# Nanobody variants against a DUF2147 domain-containing protein

The starting design is a 115-residue nanobody that lies against its target, a DUF2147 domain-containing protein, using both its framework and its CDR loops. All structures and binding effects described here are computed, not measured in a laboratory.

Target sequence: MNARQWLSLSLALACSAIGHAAAGPQEAKGLWLTSEKDAVVKVDDCVDKPGALCGKVVWVKDEASVTSDCGVQIMQLDRFDQDAWRDGWVFDPRDHKKYKGVVRVKQGLLNVRAFVGTEILGKTEQFERVASLPPAPVCSL

Starting nanobody: QLQLVESGGGLVQAGGSMRLSCAASRNIADLRVGWHRQAPGKQRELVAKIVGSDTQYADSVKGRFTISRDNTKNTVYLQMNSLKVEDTAVYYCAAYDYSTKEGYWGQGTQVTVSS

The predicted pose of the binder on its target:
């Protein structure tokens, strides 16, 4: 047995300290309360598309919206590049329209940018992270 | 502006099948439609829906229940197979009109699954 194997393990841990500020691909995952505070979106890996990020409505405030909005996939982003998920779409159930999408975490907020044509002309909504779902209604899809 | 009336509920033994119908008072082709249920002492839950051509189901009913619609008859259906005692509930038809942003509910029909 030699003591130098233990020093090698210590050096591996030190290399992780260089990662800074910019959100990694995992930071977008979790539960997010929409900007209107009328829904919670669960963001996670896509079930049927490895490497892509998906977002699905898991709670809505108004029971009248449950049939319409529960379980609806509102985003799919296929590629993470630097600080953002890209090459995908976002869907707004309120206007029933898909847009091109860019999604990033900044200052602990999920920035969901929707656009037609160029990203520069898009609009961004900011979702707040929540630790758990609000009380009923139950979104069981 | 829209009335929904459920029918087809009743008593059925576990393992049995039942079909619920929901008659709408007008055309439903552009509506988002679904079935909810409320078991005793529980909150109402969505079990199946149709939006456009896409169907979705709660995990508890997936593979056993099938939602469908016949737009020529303004009717939504729920075929329930392999029924379990825990499927006992009042079942409600619901619709959402995206253009007016209004939701509609039927009166409900009781489904009782006996062991």
């Amino acid at each position: 047995m030699n003591a130098r194997q233990w020093l090698s393990l210590s050096l591996a841990l030190a290399c992780s300290a260089i990662g800074h500020a910019a959100a990694g691909p995992q930071e977008a995952k979790g539960l997010w309360l929409t900007s209107e505070k009328d829904a919670v979106v669960k963001v996670d890996d896509c079930v049927d598309k490895p490497g892509a990020l998906c977002g699905k409505v898991v709670w809505v405030k108004d029971e009248a919206s449950v049939t319409s909005d529960c379980g609806v996939q509102i985003m799919q982003l296929d590629r993470f590049d630097q600080d953002a998920w890209r090459d995908g779409w976002v869907f707004d159930p309120r206007d029933h329209k898909k847009y091109k999408g860019v999604v990033r975490v900044k200052q602990g907020l999920l920035n969901v940018r929707a656009f037609v044509g160029t990203e520069i002309l898009g609009k961004t909504e900011q979702f707040e992270r929540v630790a758990s779902l609000p009380p009923a209604p139950v979104c069981s899809l | 502006q829209l009335q929904l009336v459920e029918s087809g509920g009743g008593l059925v033994q576990a393992g049995g099948s039942m079909r619920l119908s929901c008659a709408a008072s007008r055309n439903i082709a552009d509506l988002r439609v679904g079935w909810h249920r409320q078991a005793p002492g529980k909150q109402r839950e969505l079990v199946a829906k149709i939006v456009g051509s896409d169907t979705q189901y709660a995990d508890s009913v997936k593979g056993r229940f099938t939602i469908s619609r016949d737009n020529t008859k303004n009717t939504v259906y729920l075929q329930m197979n392999s029924l379990k005692v825990e499927d006992t509930a009042v079942y409600y038809c619901a619709a959402y009109d995206y253009s007016t942003k209004e939701g509609y509910w039927g009166q409900g029909t009781q489904v009782t699954v006996s062991s």

Numbering is sequential along each chain, with no antibody scheme applied. The site centres on a short target helix, E63 to D69. From the nanobody framework, R44 forms a salt bridge with target E63, H36 hydrogen-bonds to target T67, and L46 rests against target V66, T67 and L141. In CDR2, K49 and Q56 hydrogen-bond to the target backbone where the helix ends.

R32 of CDR1 links the helix to a neighbouring target loop, P93 to R94, and to target H96 just beyond. In CDR3, Y96 lies on the helix and Y98 on that loop.

## V51R

The model output for V51R is greatly impaired binding. V51 in CDR2 only grazes target S68 and H96, and with arginine there the complex has no reliable predicted structure. A long, charged side chain may be hard to accommodate in these surroundings. The starting design remains the running best.

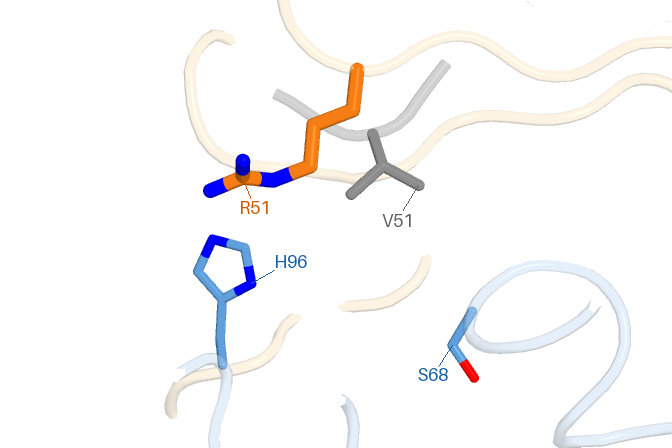
V51R is shown near target S68 and H96, with the old side chain gray, the new one orange and target residues blue. Each close-up shows one of several predicted models, with close polar atoms joined by dashes; the text follows the consensus of the predictions, so the two can differ.

## I28V/Y98W

With I28V/Y98W, the nanobody is predicted to bind more tightly. Position 28 in CDR1 makes no lasting target contact as either residue. Y98 lies along target P93 to H96 and makes hydrogen bonds to their backbone, whereas W98 keeps only the packing against H96.

Binder L46 also loses target T67, and binder W105 loses target E63. The contacts do not explain the gain, and neither mutation can be credited alone. Both are carried forward.

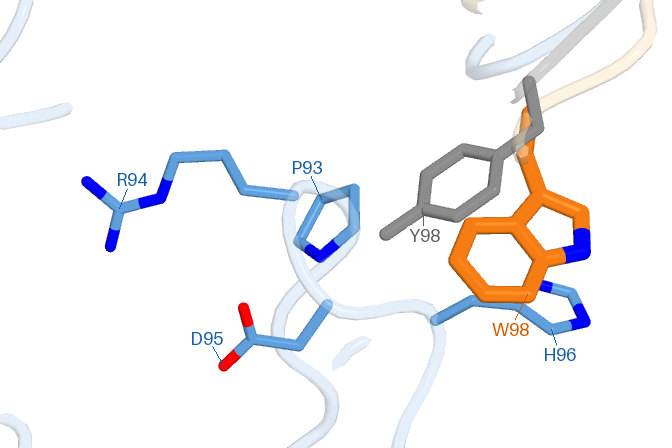
Y98W is shown beside target P93, R94, D95 and H96.

## G34I/Q56G

Applied to this binder, G34I/Q56G is predicted to be highly detrimental. Q56 hydrogen-bonds to the backbone of target G71 and leans on G71 and L141, while binder G34 just reaches target T67. The mutant cannot be placed with confidence. Glycine removes a contacting side chain and isoleucine may crowd the helix, so either could be responsible. Neither is kept.

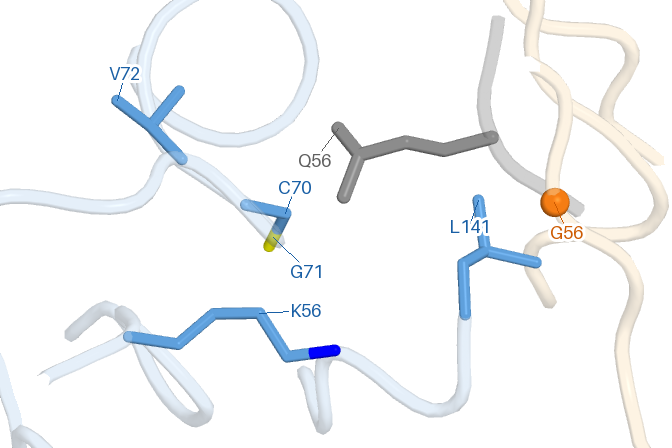
Q56G is shown with target C70, G71, V72 and L141.

## V51R/S53D

Relative to the running best, V51R/S53D greatly weakens the modelled association. Neither CDR2 residue has a steady target contact beforehand, and the mutant yields no dependable pose, so the contacts offer no explanation. The arginine is a plausible cause, given its earlier result, but the aspartate may contribute. The pair is dropped.

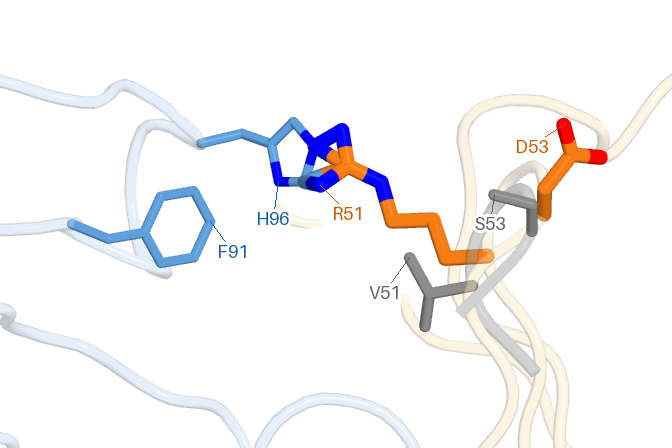
V51R/S53D is shown near target F91 and H96.

## R32F/Q56L

R32F/Q56L pushes predicted binding sharply downward. R32 hydrogen-bonds to target S68 and H96 and pairs with D69, and binder Q56 bonds to the backbone of target G71. Neither hydrophobic replacement can make these side-chain bonds, and no convincing complex emerges. The two effects cannot be separated, and the running best stands.

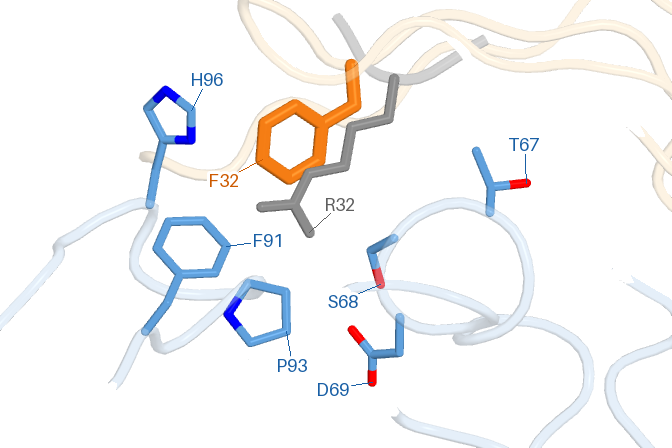
R32F is shown among target residues including S68, D69, P93 and H96.

## W98M/K101R

For W98M/K101R, the model gives essentially unaltered binding. M98 trades the packing on target H96 for glancing contact with S68 and P93. Binder R101 only brushes target R94, where K101 had a hydrogen bond to the backbone. Packing of binder Q43 on target V138 and binder W105 on target E63 appears and may compensate. Neither mutation is adopted.

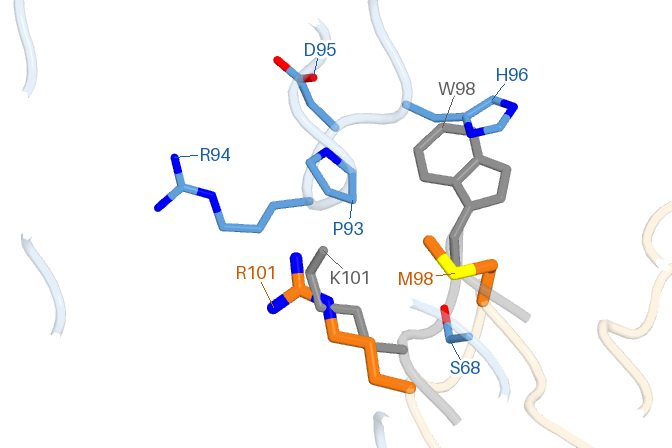
W98M/K101R is shown with target S68 and P93 to H96.

## A58T/A94Y

With A58T/A94Y, the nanobody is expected to bind far more loosely. Both alanines make only marginal contact, A58 with target S140 and L141 and A94 with target T67. The mutant has no trustworthy pose. There may be too little room for larger side chains, particularly tyrosine, though neither is tested alone. Both alanines stay.

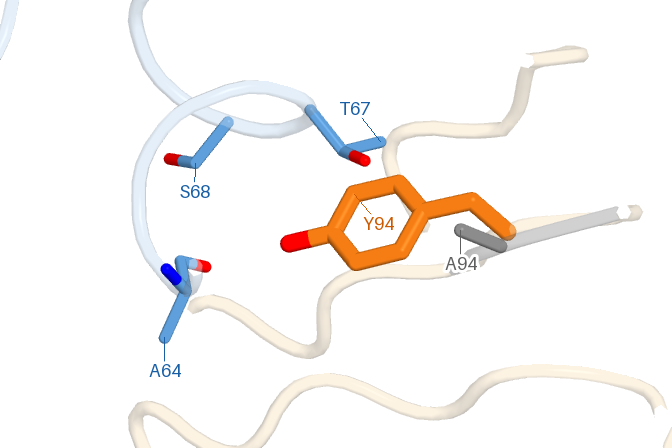
A94Y, with the mutant laid onto the earlier design's pose, is shown beside target A64, T67 and S68.

## R32P

Applied to this binder, R32P is predicted to be beneficial. Arginine's salt bridge to target D69 and hydrogen bonds to S68 and H96 give way to proline packing against target T67 and S68. Binder W105 regains target E63, while binder K101 loses its bond to target R94.

A compact, rigid ring may suit the helix surface better than a flexible charged chain, whose polar bonds must repay the cost of shedding water. This mutant becomes the running best.

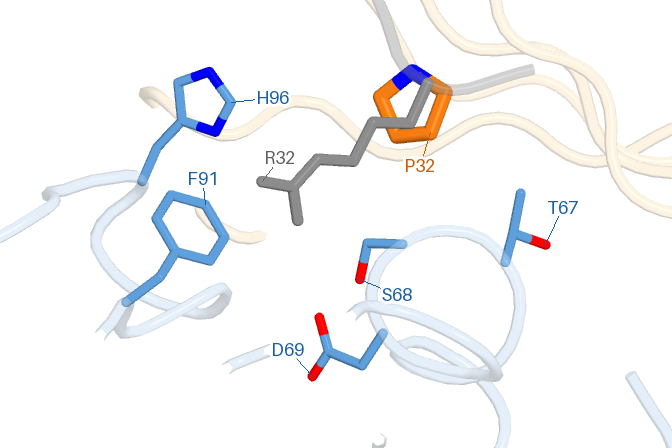
R32P is shown with target T67, S68, D69, F91 and H96.

## W98P

Relative to the running best, W98P leaves the computed association about the same. Proline barely reaches target H96, on which tryptophan rested, and binder E45 gains a hydrogen bond to target S140. The large ring seems to contribute little here, but W98 is retained.

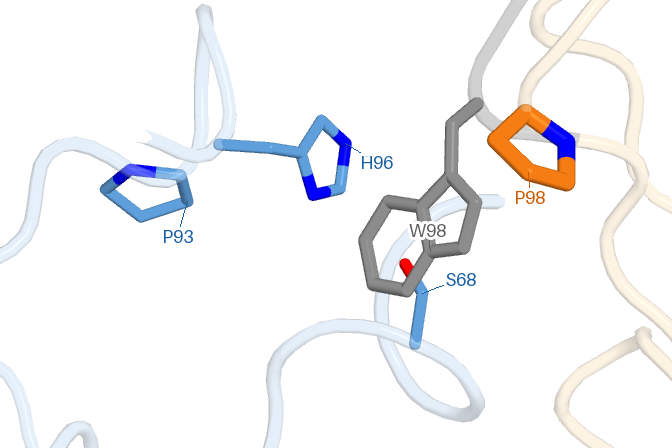
W98P is shown near target S68, P93 and H96.

## K49R/Y96A

K49R/Y96A hardly moves predicted binding. R49 keeps the hydrogen bonds to the backbone of target T67 and C70 and the contact with L141, but loses the bond to S68. A96 still touches target S68 but no longer A64.

Elsewhere, binder L46 gains a backbone hydrogen bond to target S140, while binder P32, Q43 and E45 lose some packing. Arginine appears able to do much of lysine's job. The pair is not carried forward.

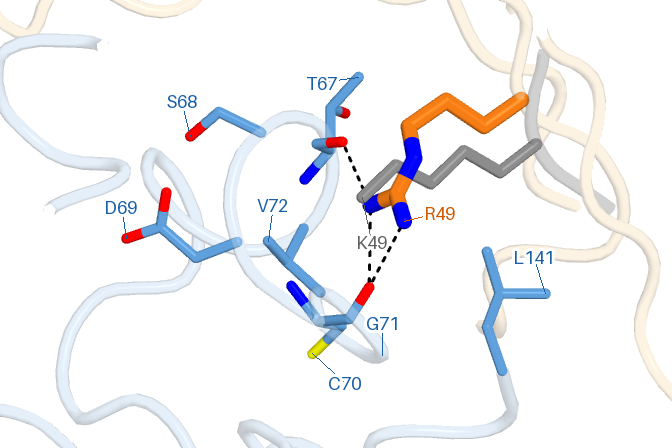
K49R is shown with target T67 to V72 and L141.

## Y96I

The model output for Y96I is severely impaired binding. Tyrosine covers target A64 and S68, whereas isoleucine meets T67 and S68. Binder L46 loses contact with target C70 and gains a backbone hydrogen bond to S140.

Since alanine is tolerated here alongside K49R, losing the ring may not be the whole story. Isoleucine branches close to the backbone and may fit awkwardly against the helix. Y96 stays.

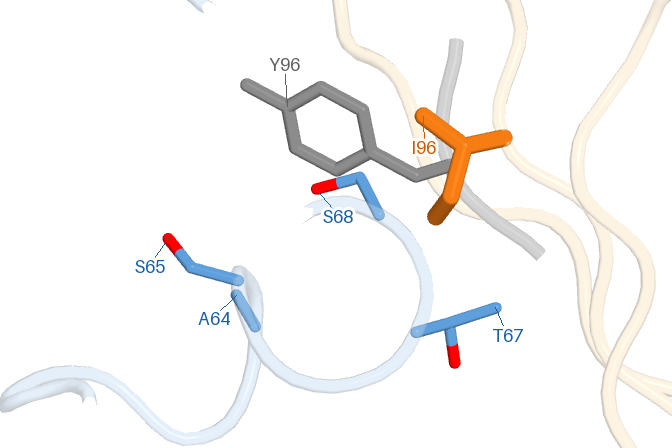
Y96I is shown beside target A64, S65, T67 and S68.

## W98V

With W98V, the nanobody is predicted to bind much like the running best. Valine gives up target H96 and finds no steady partner, while binder E45 again bonds to target S140. This supports the idea that the tryptophan contact is dispensable. The running best is unchanged.

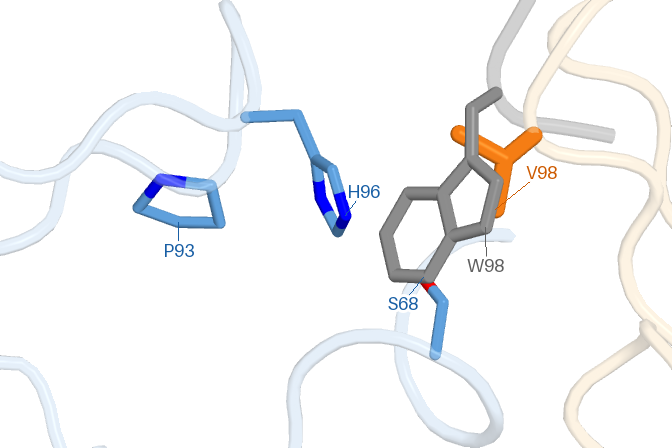
W98V is shown near target S68, P93 and H96.

## K49E/Y96F

Applied to this binder, K49E/Y96F is predicted to be strongly detrimental. K49 donates hydrogen bonds to the backbone of target T67, S68 and C70, and binder Y96 lies on target A64 and S68. No reliable pose is found for the mutant.

Carbonyl oxygens exposed at the end of a helix suit a positive donor and would repel glutamate. K49E is thus a likelier cause than the conservative Y96F, although it is not isolated. Both are discarded.

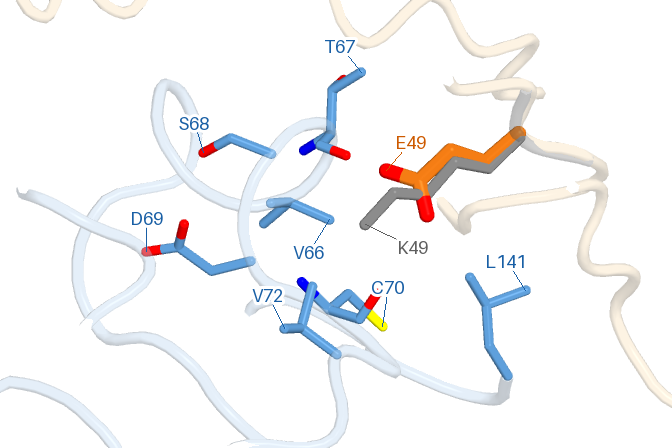
K49E, with the mutant laid onto the earlier design's pose, is shown with target residues including T67, S68, C70 and L141.

## V51R/W98Y

V51R/W98Y pushes predicted binding upward. Where valine had no steady contact, R51 hydrogen-bonds to the backbone of target P93 and lies against H96. Y98 leaves target H96 to pack against S68, P93 and R94, with hydrogen bonds to D69 and the S68 backbone. Binder L46 gains its backbone bond to target S140, while binder P32, Q43 and E45 lose some packing.

Both earlier V51R mutants contained R32, which also reached target H96. Two arginines may have crowded and repelled each other, a conflict that P32 would remove. The separate contributions of R51 and Y98 are unknown, and both enter the running best.

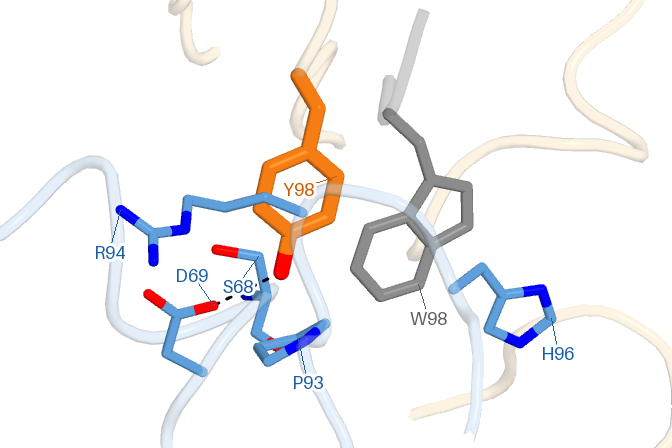
W98Y is shown with target S68, D69, P93, R94 and H96.

## G103K

Relative to the running best, G103K greatly weakens the predicted association. G103 in CDR3 lightly touches target A64, and the lysine mutant cannot be positioned confidently. A side chain may collide with the helix, or the loop may need glycine's flexibility. G103 is retained.

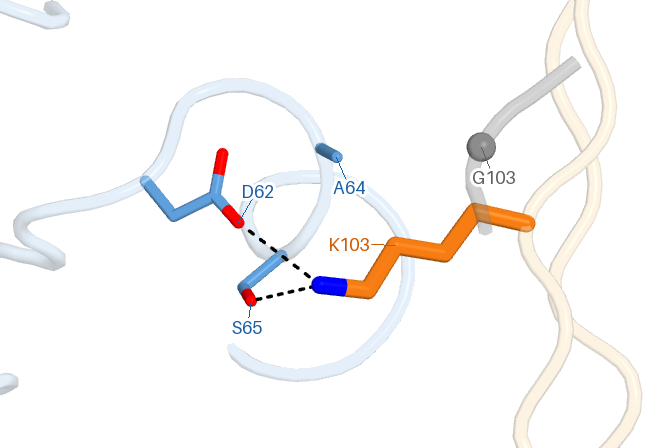
G103K is shown near target D62, A64 and S65.

## The best design: I28V/R32P/V51R

The best design overall comes from the V51R/W98Y step and is predicted to bind far better than the start. Position 98 has returned to tyrosine, leaving I28V/R32P/V51R as the net change.

Final nanobody: QLQLVESGGGLVQAGGSMRLSCAASRNVADLPVGWHRQAPGKQRELVAKIRGSDTQYADSVKGRFTISRDNTKNTVYLQMNSLKVEDTAVYYCAAYDYSTKEGYWGQGTQVTVSS

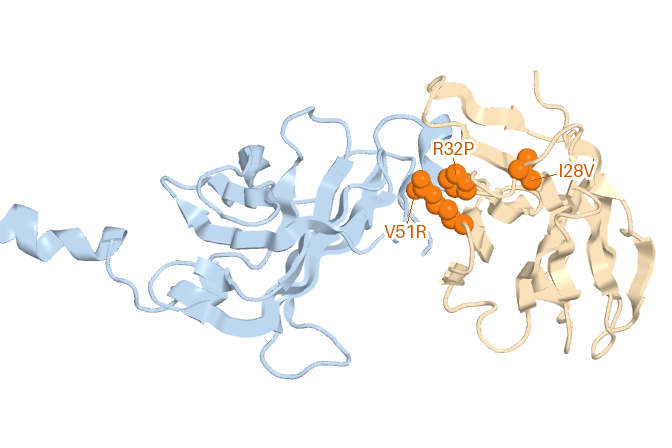
The whole final complex is shown with the target pale blue, the binder pale orange and the side chains that differ from the start as orange spheres.

## What this target wants from a binder

The predictions favor a close fit along the target's E63 to D69 helix. Binder P32 and Y96 pack against it, supported by framework H36, R44 and L46, which are never varied. Where the helix ends, the exposed target backbone appears to want hydrogen-bonding partners: lysine, or perhaps arginine, at binder position 49, and glutamine at 56.

Around target P93 to H96, the favored combination is arginine at binder position 51 and tyrosine at 98, with compact proline at 32. Position 98 otherwise tolerates varied side chains, at least while 51 is valine.

The predictions argue against arginines at both 32 and 51, isoleucine at 96 and lysine at 103. Paired mutations also caution, less directly, against a negative charge at 49, loss of the polar side chain at 56, and added bulk at binder G34, A58 or A94.